Mutating a minibinder against an Actinomycetes ATP-binding protein

Let's begin with the starting design, a helical minibinder of 77 residues, which sat across a largely acidic face of an ATP-binding protein from Actinomycetes.

Here is the target, possibly one domain of the full protein: MSAHPTPVLILLCGLPGSGKTTLAKRLAREIPAVRLCPDEWMDDLGIDLFDEGARERLERRFWGHAQELLGLGQTVVLEFGFWGRAERDEKRTAARGLGVGVELWYLAVPVEELARRLEARGRGPGTVPVGRELLEEYVKVFQAPDEEELTLFDTPRRSDLSEGE

And here is the starting binder: SELEELRREIKRRLGRYAEEFISFVEKYKIKNDEEARKAFRKLIEYLRERGLAKVSEYFVANLDYFFKRLYKILKEE

Backbone model:
Amino acid sequence: MSAHPTPVLILLCGLPGSGKTTLAKRLAREIPAVRLCPDEWMDDLGIDLFDEGARERLERRFWGHAQELLGLGQTVVLEFGFWGRAERDEKRTAARGLGVGVELWYLAVPVEELARRLEARGRGPGTVPVGRELLEEYVKVFQAPDEEELTLFDTPRRSDLSEGE
Amino acid sequence: SELEELRREIKRRLGRYAEEFISFVEKYKIKNDEEARKAFRKLIEYLRERGLAKVSEYFVANLDYFFKRLYKILKEE
């Protein structure tokens, strides 16, 4: 019947509270796509979310797995945070080498709104307690994509899905 | 000791960054709370400059938590 669209590597980029998980779940349902979310898998496997060594190993395995899925024609969403320009460049260059599409979905949310959302999230089990001071440090270390960087990625095919109203 | 237990916890959570983090905190010679905040910000800048682009929510939260605990122990000496 219809041809399958070319697979796309989708990078979700944003700070805590920006809505990445909600968007990722929508993308998974609607495109469809496979989500690779380290937090979810670490929690499911009983791995301490604060164990950076385990997180690094899992993200490396996920990256290898993503490339296998893309090679089989499957669109993949990576929920690694993508705070760093170098990591975004690495994934983009690799996707280009595989001959697949690559999109960066940057969820730019003003810091005051992030603060409000994170306060409402509370200090439940398994969450990082993020006060204003820590949030400000997050903002300082976050390498926000600029317009020039965004032009290096393919225009999101389903940008309508970011309208999660 | 409290310091030894903290070092083990840092190694468990920070993995390969643990020794560099500990060495940075010990070398910076923090003397008061104002200097402590400056030192934490310098640590973040240091990690960024060394190509540690994988600086994320849990990693920064770990650094903040451990930095405050190490600073408290070292200040009391």

Every structure and binding effect I describe was computed, and none was measured in a laboratory.

The binder's helix 4 ran through the middle of the site, with E57, Y58 and V60 against target residues including W83, F50 and Y138. On one side, binder R12, R13 and R16 paired with target D48 and E56. On the other, helix 3 lay along target E137 to Q143. Each variant was built on the best design so far, which I'll call the reference.

1. Once R13K was in the sequence, predicted affinity was lower. In helix 1, lysine did what arginine had done: it paired with target D48, packed on F50 and kept a backbone hydrogen bond to E52. Binder F59 lost its own backbone bond to target E52, but the contacts offered little else to explain the drop.

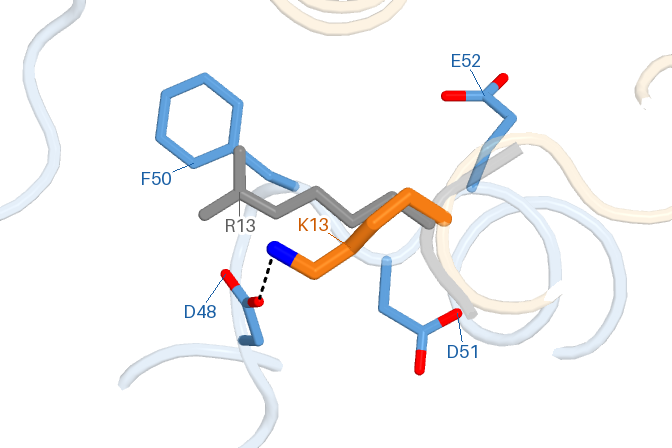
R13K beside target D48, F50 and E52, with the old side chain gray, the new one orange and target residues blue. Each close-up shows one of several predicted models, with close polar atoms joined by dashes; a bond that most other predictions lack is treated as absent in the text.

2. Predicted affinity after V60R and N62E stood far below that of the reference, and the model could not place the binder reliably. In helix 4, V60 had packed on target Y138, and N62 had hydrogen-bonded to the backbone of target F50. Charges may suit neither spot, though we can't separate the two mutations.

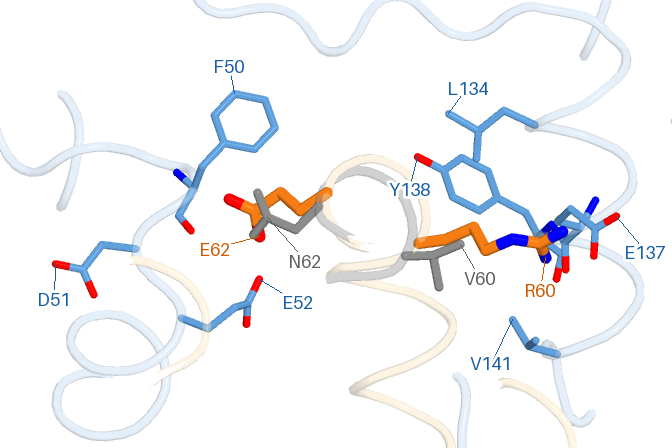
V60R and N62E laid onto the reference pose, near target F50, E52 and Y138.

3. R13G with A53L: a far worse binder by prediction, with no dependable pose. Glycine removed the side chain that had reached target D48 and F50, while leucine added bulk at a loop position with no steady contact. Either could have been responsible.

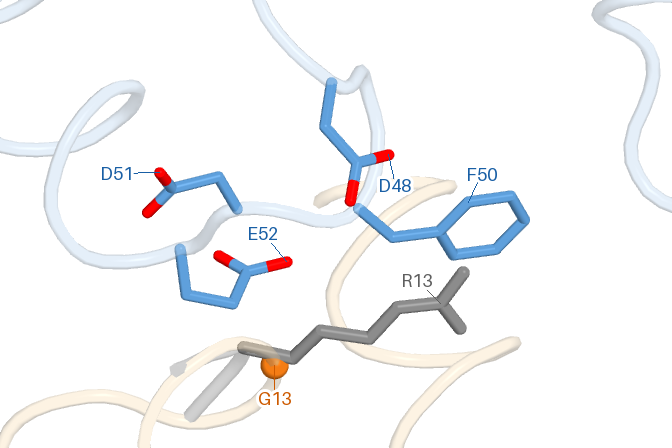
R13G laid onto the reference pose, near target D48, F50 and E52.

4. The S56D variant's affinity was estimated to be close to that of the reference. This loop serine had only grazed target W83. Aspartate sat near the like charges of target E52 and E59, while binder Y58 gained a hydrogen bond to target D39, perhaps offsetting the repulsion. The serine stayed.

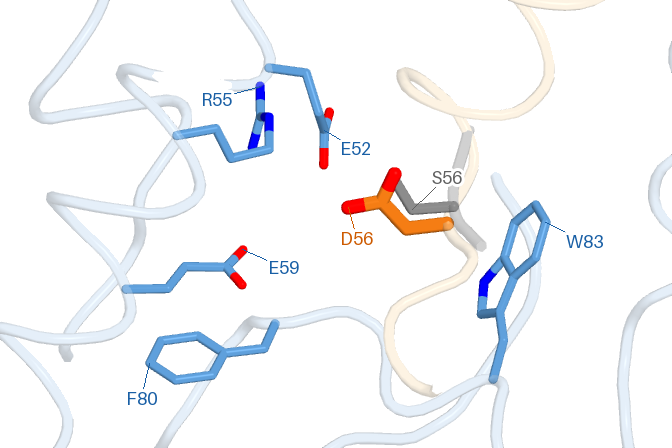
S56D among target E52, E59 and W83.

5. Engineered into the reference, R41E was predicted to preserve binding. This helix 3 arginine had paired with target E137 but also lay near the positive K140. Glutamate gave up the salt bridge, relieved that repulsion and still packed on K140, so the effects may have cancelled. It was not carried forward.

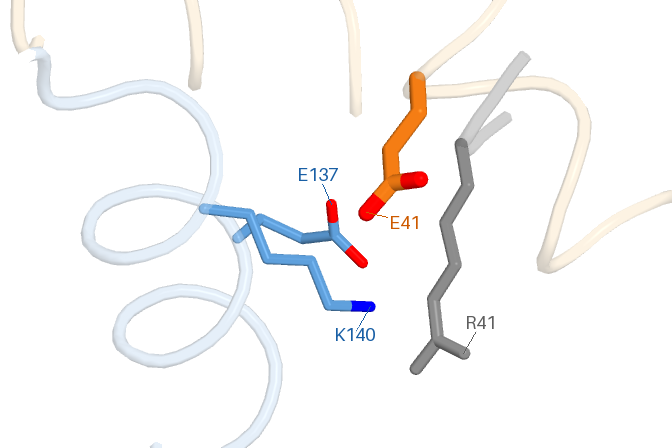
R41E beside target E137 and K140.

6. Following L14K, the binder was expected to bind about as strongly as before. Both leucine and lysine, in helix 1, merely brushed target E52, so the new charge apparently found no partner. Polar contacts shifted elsewhere to little net effect, and the reference stood.

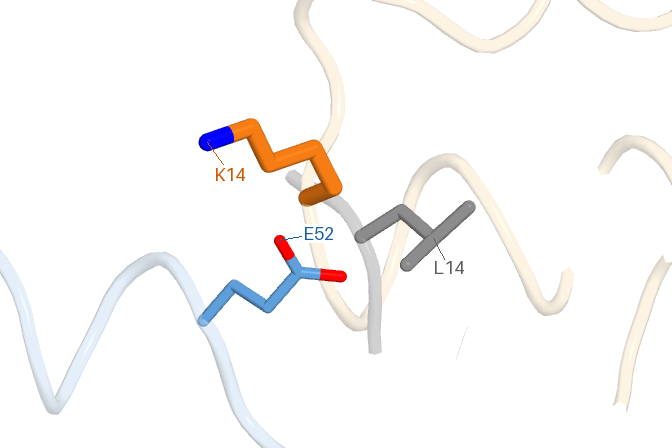
L14K near target E52.

7. Once S56F was in the sequence, predicted affinity was much lower, and no trustworthy pose emerged. Serine had scarcely met target W83, yet a ring was not accepted in its place. Since aspartate had been tolerated, I suspect this loop position lacked room for a large hydrophobic group.

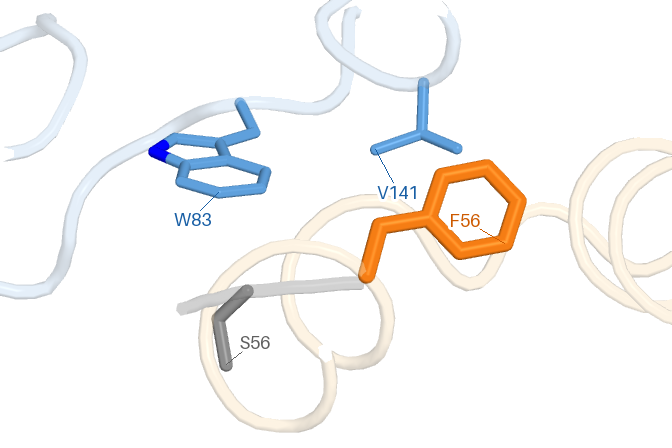
S56F laid onto the reference pose, near target W83 and V141.

8. Computed affinity after F40L stood above that of the reference. The helix 3 phenylalanine had packed on target E137; leucine hardly reached it, and binder R37 packed there instead. An arginine plausibly made a better neighbour for that carboxylate than a ring did. Although binder R13 lost its salt bridge to target D48, this variant became the reference.

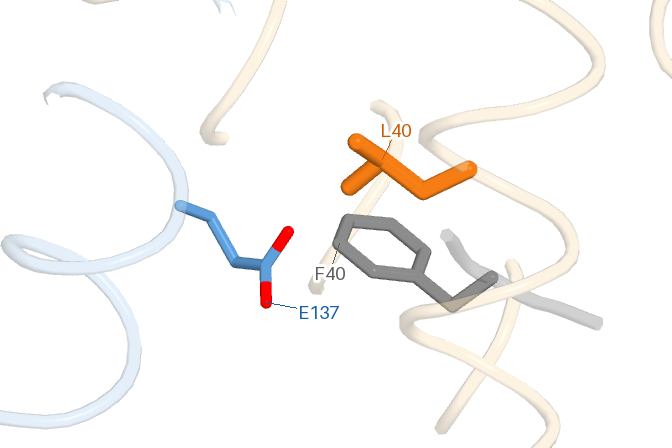
F40L beside target E137.

9. Y58F: a much worse binder in the prediction, which settled on no convincing pose. The helix 4 tyrosine had packed on target L49, F50, R55 and V128, and only its hydroxyl was removed. That group had bonded to target D39 in some earlier variants, though not in the reference, so a polar role is plausible but unproven.

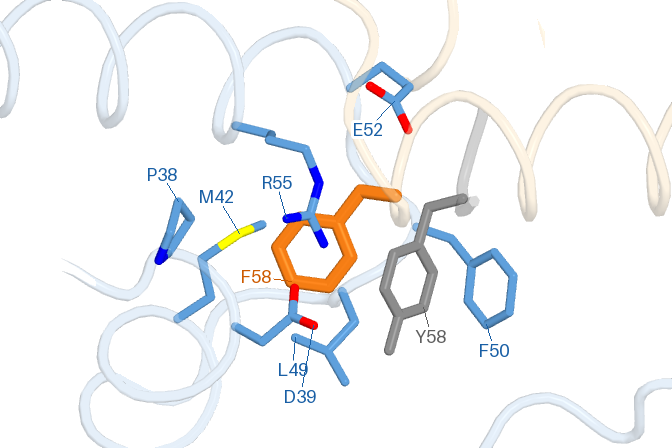
Y58F laid onto the reference pose, among target D39, L49, F50 and R55.

10. The Y58R variant's affinity was estimated to be far lower than that of the reference. Arginine formed a salt bridge with target D39 and still packed on F50 and V128, but it lost L49 and brought a like charge close to R55. Taken with the phenylalanine result, this suggests the pocket needed both a ring and an uncharged polar tip.

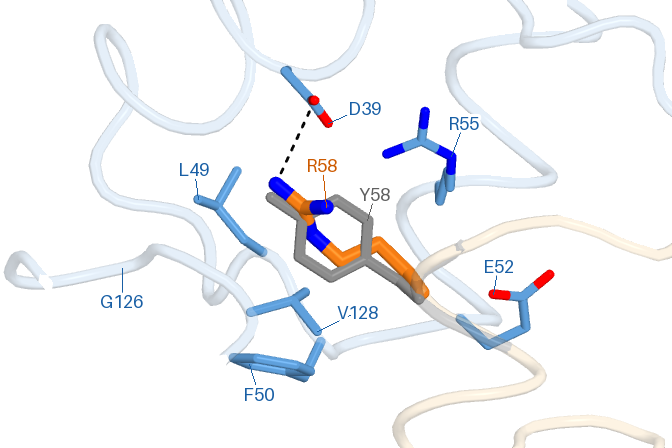
Y58R among target D39, F50, R55 and V128.

11. Engineered into the reference together, R13Y and F59L were predicted to loosen binding sharply, leaving the pose uncertain. Binder R13 had packed on target F50 and binder F59 on target E52, and both had made backbone hydrogen bonds to E52. The pair may have disturbed the grip on that stretch, but neither can be blamed alone.

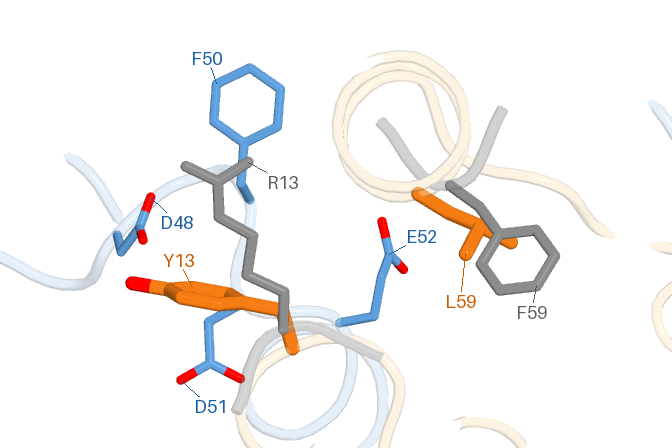
R13Y and F59L laid onto the reference pose, near target D48, F50 and E52.

12. Following R48K, the binder was expected to bind more weakly. From helix 3, arginine had hydrogen-bonded to the backbone of target V141 and packed on Q143, whereas lysine made only glancing contact with either. The charge was unchanged, so arginine's reach and hydrogen-bonding head probably made the difference.

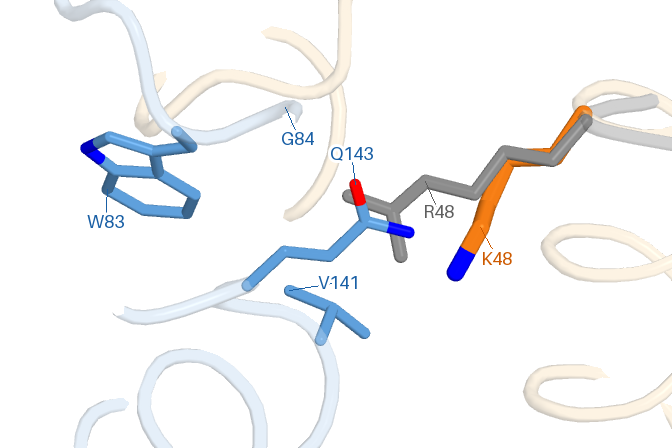
R48K beside target V141 and Q143.

13. Once K54R was in the sequence, predicted affinity was higher, and we had a new reference. The loop lysine had paired with target E59, bonded to the backbone of F80 and packed on E87. Arginine kept only the packing on E87. Its broad positive head may suit these acidic surroundings, but the contacts themselves don't explain the gain.

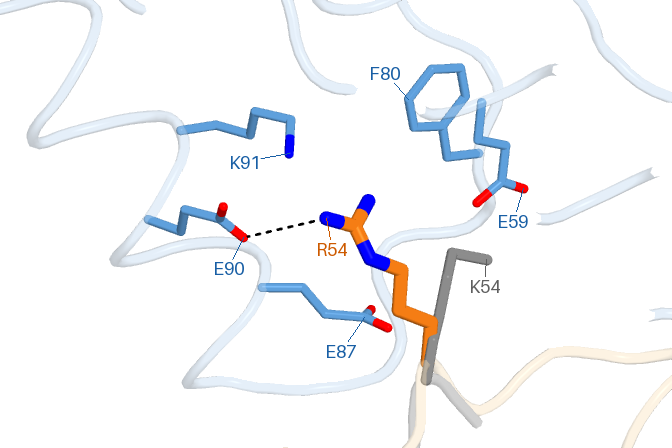
K54R among target E59, F80 and E87.

14. Predicted affinity after R13Q and V60L stood far below that of the reference, with no reliable placement. Glutamine removed the positive charge near target D48, and leucine enlarged the side chain against target Y138. Both binder positions had featured in earlier losses, but this pairing could not tell us which mattered here.

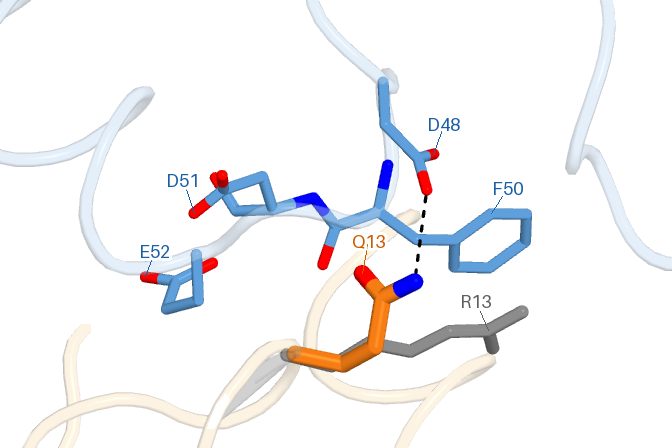
R13Q near target D48, F50 and E52.

15. R16M: a much poorer predicted binder. The loop arginine had formed a salt bridge with target E56, which the uncharged methionine barely reached. A new hydrogen bond from binder N62 to target E52 did not make up the loss, suggesting that this charge pair was an important anchor.

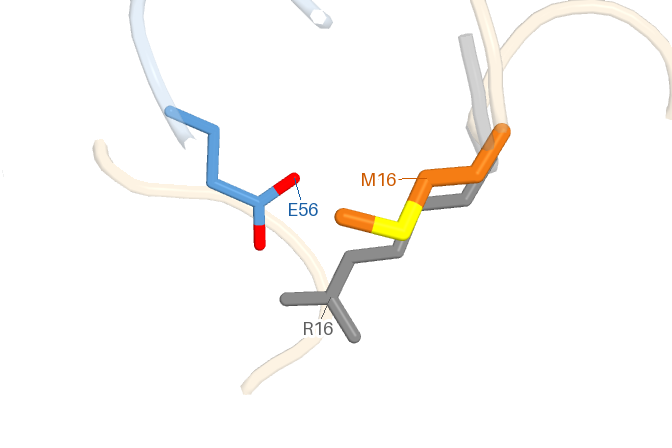
R16M beside target E56.

16. With E57A and D64F, affinity was estimated to be higher than that of the reference. In helix 4, alanine kept the packing on target P16, W83 and Y138 and the backbone bond to Y138, losing V128. Phenylalanine extended position 64's contact from target L134 to E133 and E137. Shedding negative charge against an acidic face and covering a leucine both make chemical sense, though neither mutation was tested alone. Both were carried forward.

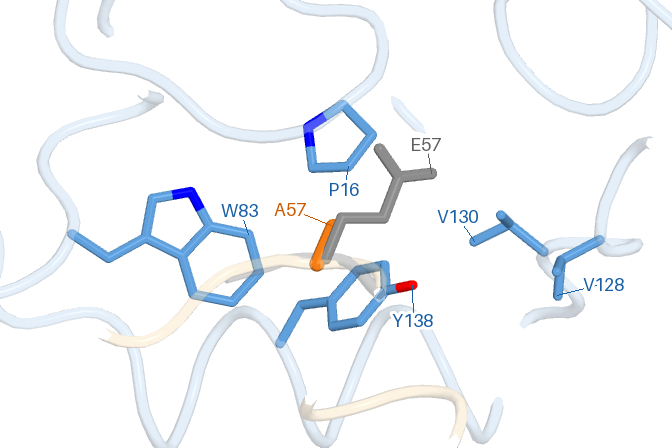
E57A among target P16, W83, V128 and Y138.

17. Engineered into the reference, L63A was predicted to loosen binding. Neither side chain at this helix 4 position made steady contact with the target. Binder A57 lost its packing on target P16, although other contacts appeared. The leucine may have supported the helix from within the binder, and it was retained.

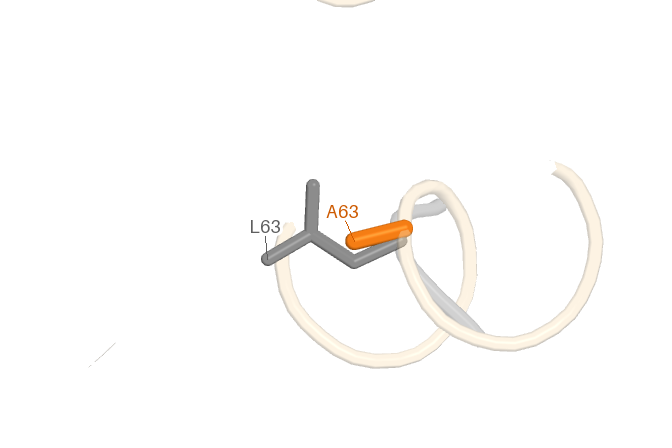
L63A, with no target residue close enough to be drawn.

That left variant 16 as the best overall, carrying F40L, K54R, E57A and D64F. It was predicted to bind far better than the start, with a confidently modelled interface in which binder R54 now paired with target E52 and E59.

Here is its sequence: SELEELRREIKRRLGRYAEEFISFVEKYKIKNDEEARKALRKLIEYLRERGLARVSAYFVANLFYFFKRLYKILKEE

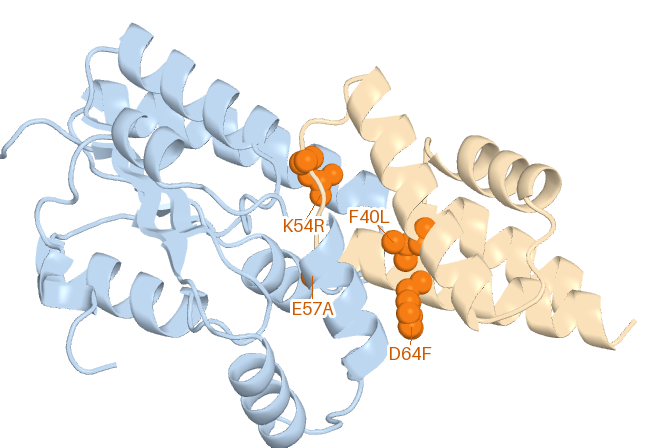
The final complex, with the target pale blue, the binder pale orange and the side chains changed from the start as orange spheres.

So what does this target want? The predictions favored arginines around the edge: binder R16 at target E56, R13 by target D48 and F50, R48 at the backbone of target V141, and R54 among the target's glutamates. Charge alone was not the answer, since lysine fell short at 13, 48 and 54, and reversing the charge at 41 changed little.

In the centre, they favored tyrosine at binder position 58, beside target D39, L49 and F50, and the combination of a small alanine at 57 with phenylalanine at 64, against target W83 and L134 respectively. Leucine was preferred to phenylalanine at 40 and to alanine at 63. Binder F59, V60 and N62 seemed best left alone, though they were changed only in paired mutations. Above all, the predictions argued against a bulky ring at 56, against replacing Y58 with phenylalanine or arginine, and against removing the charge at 16.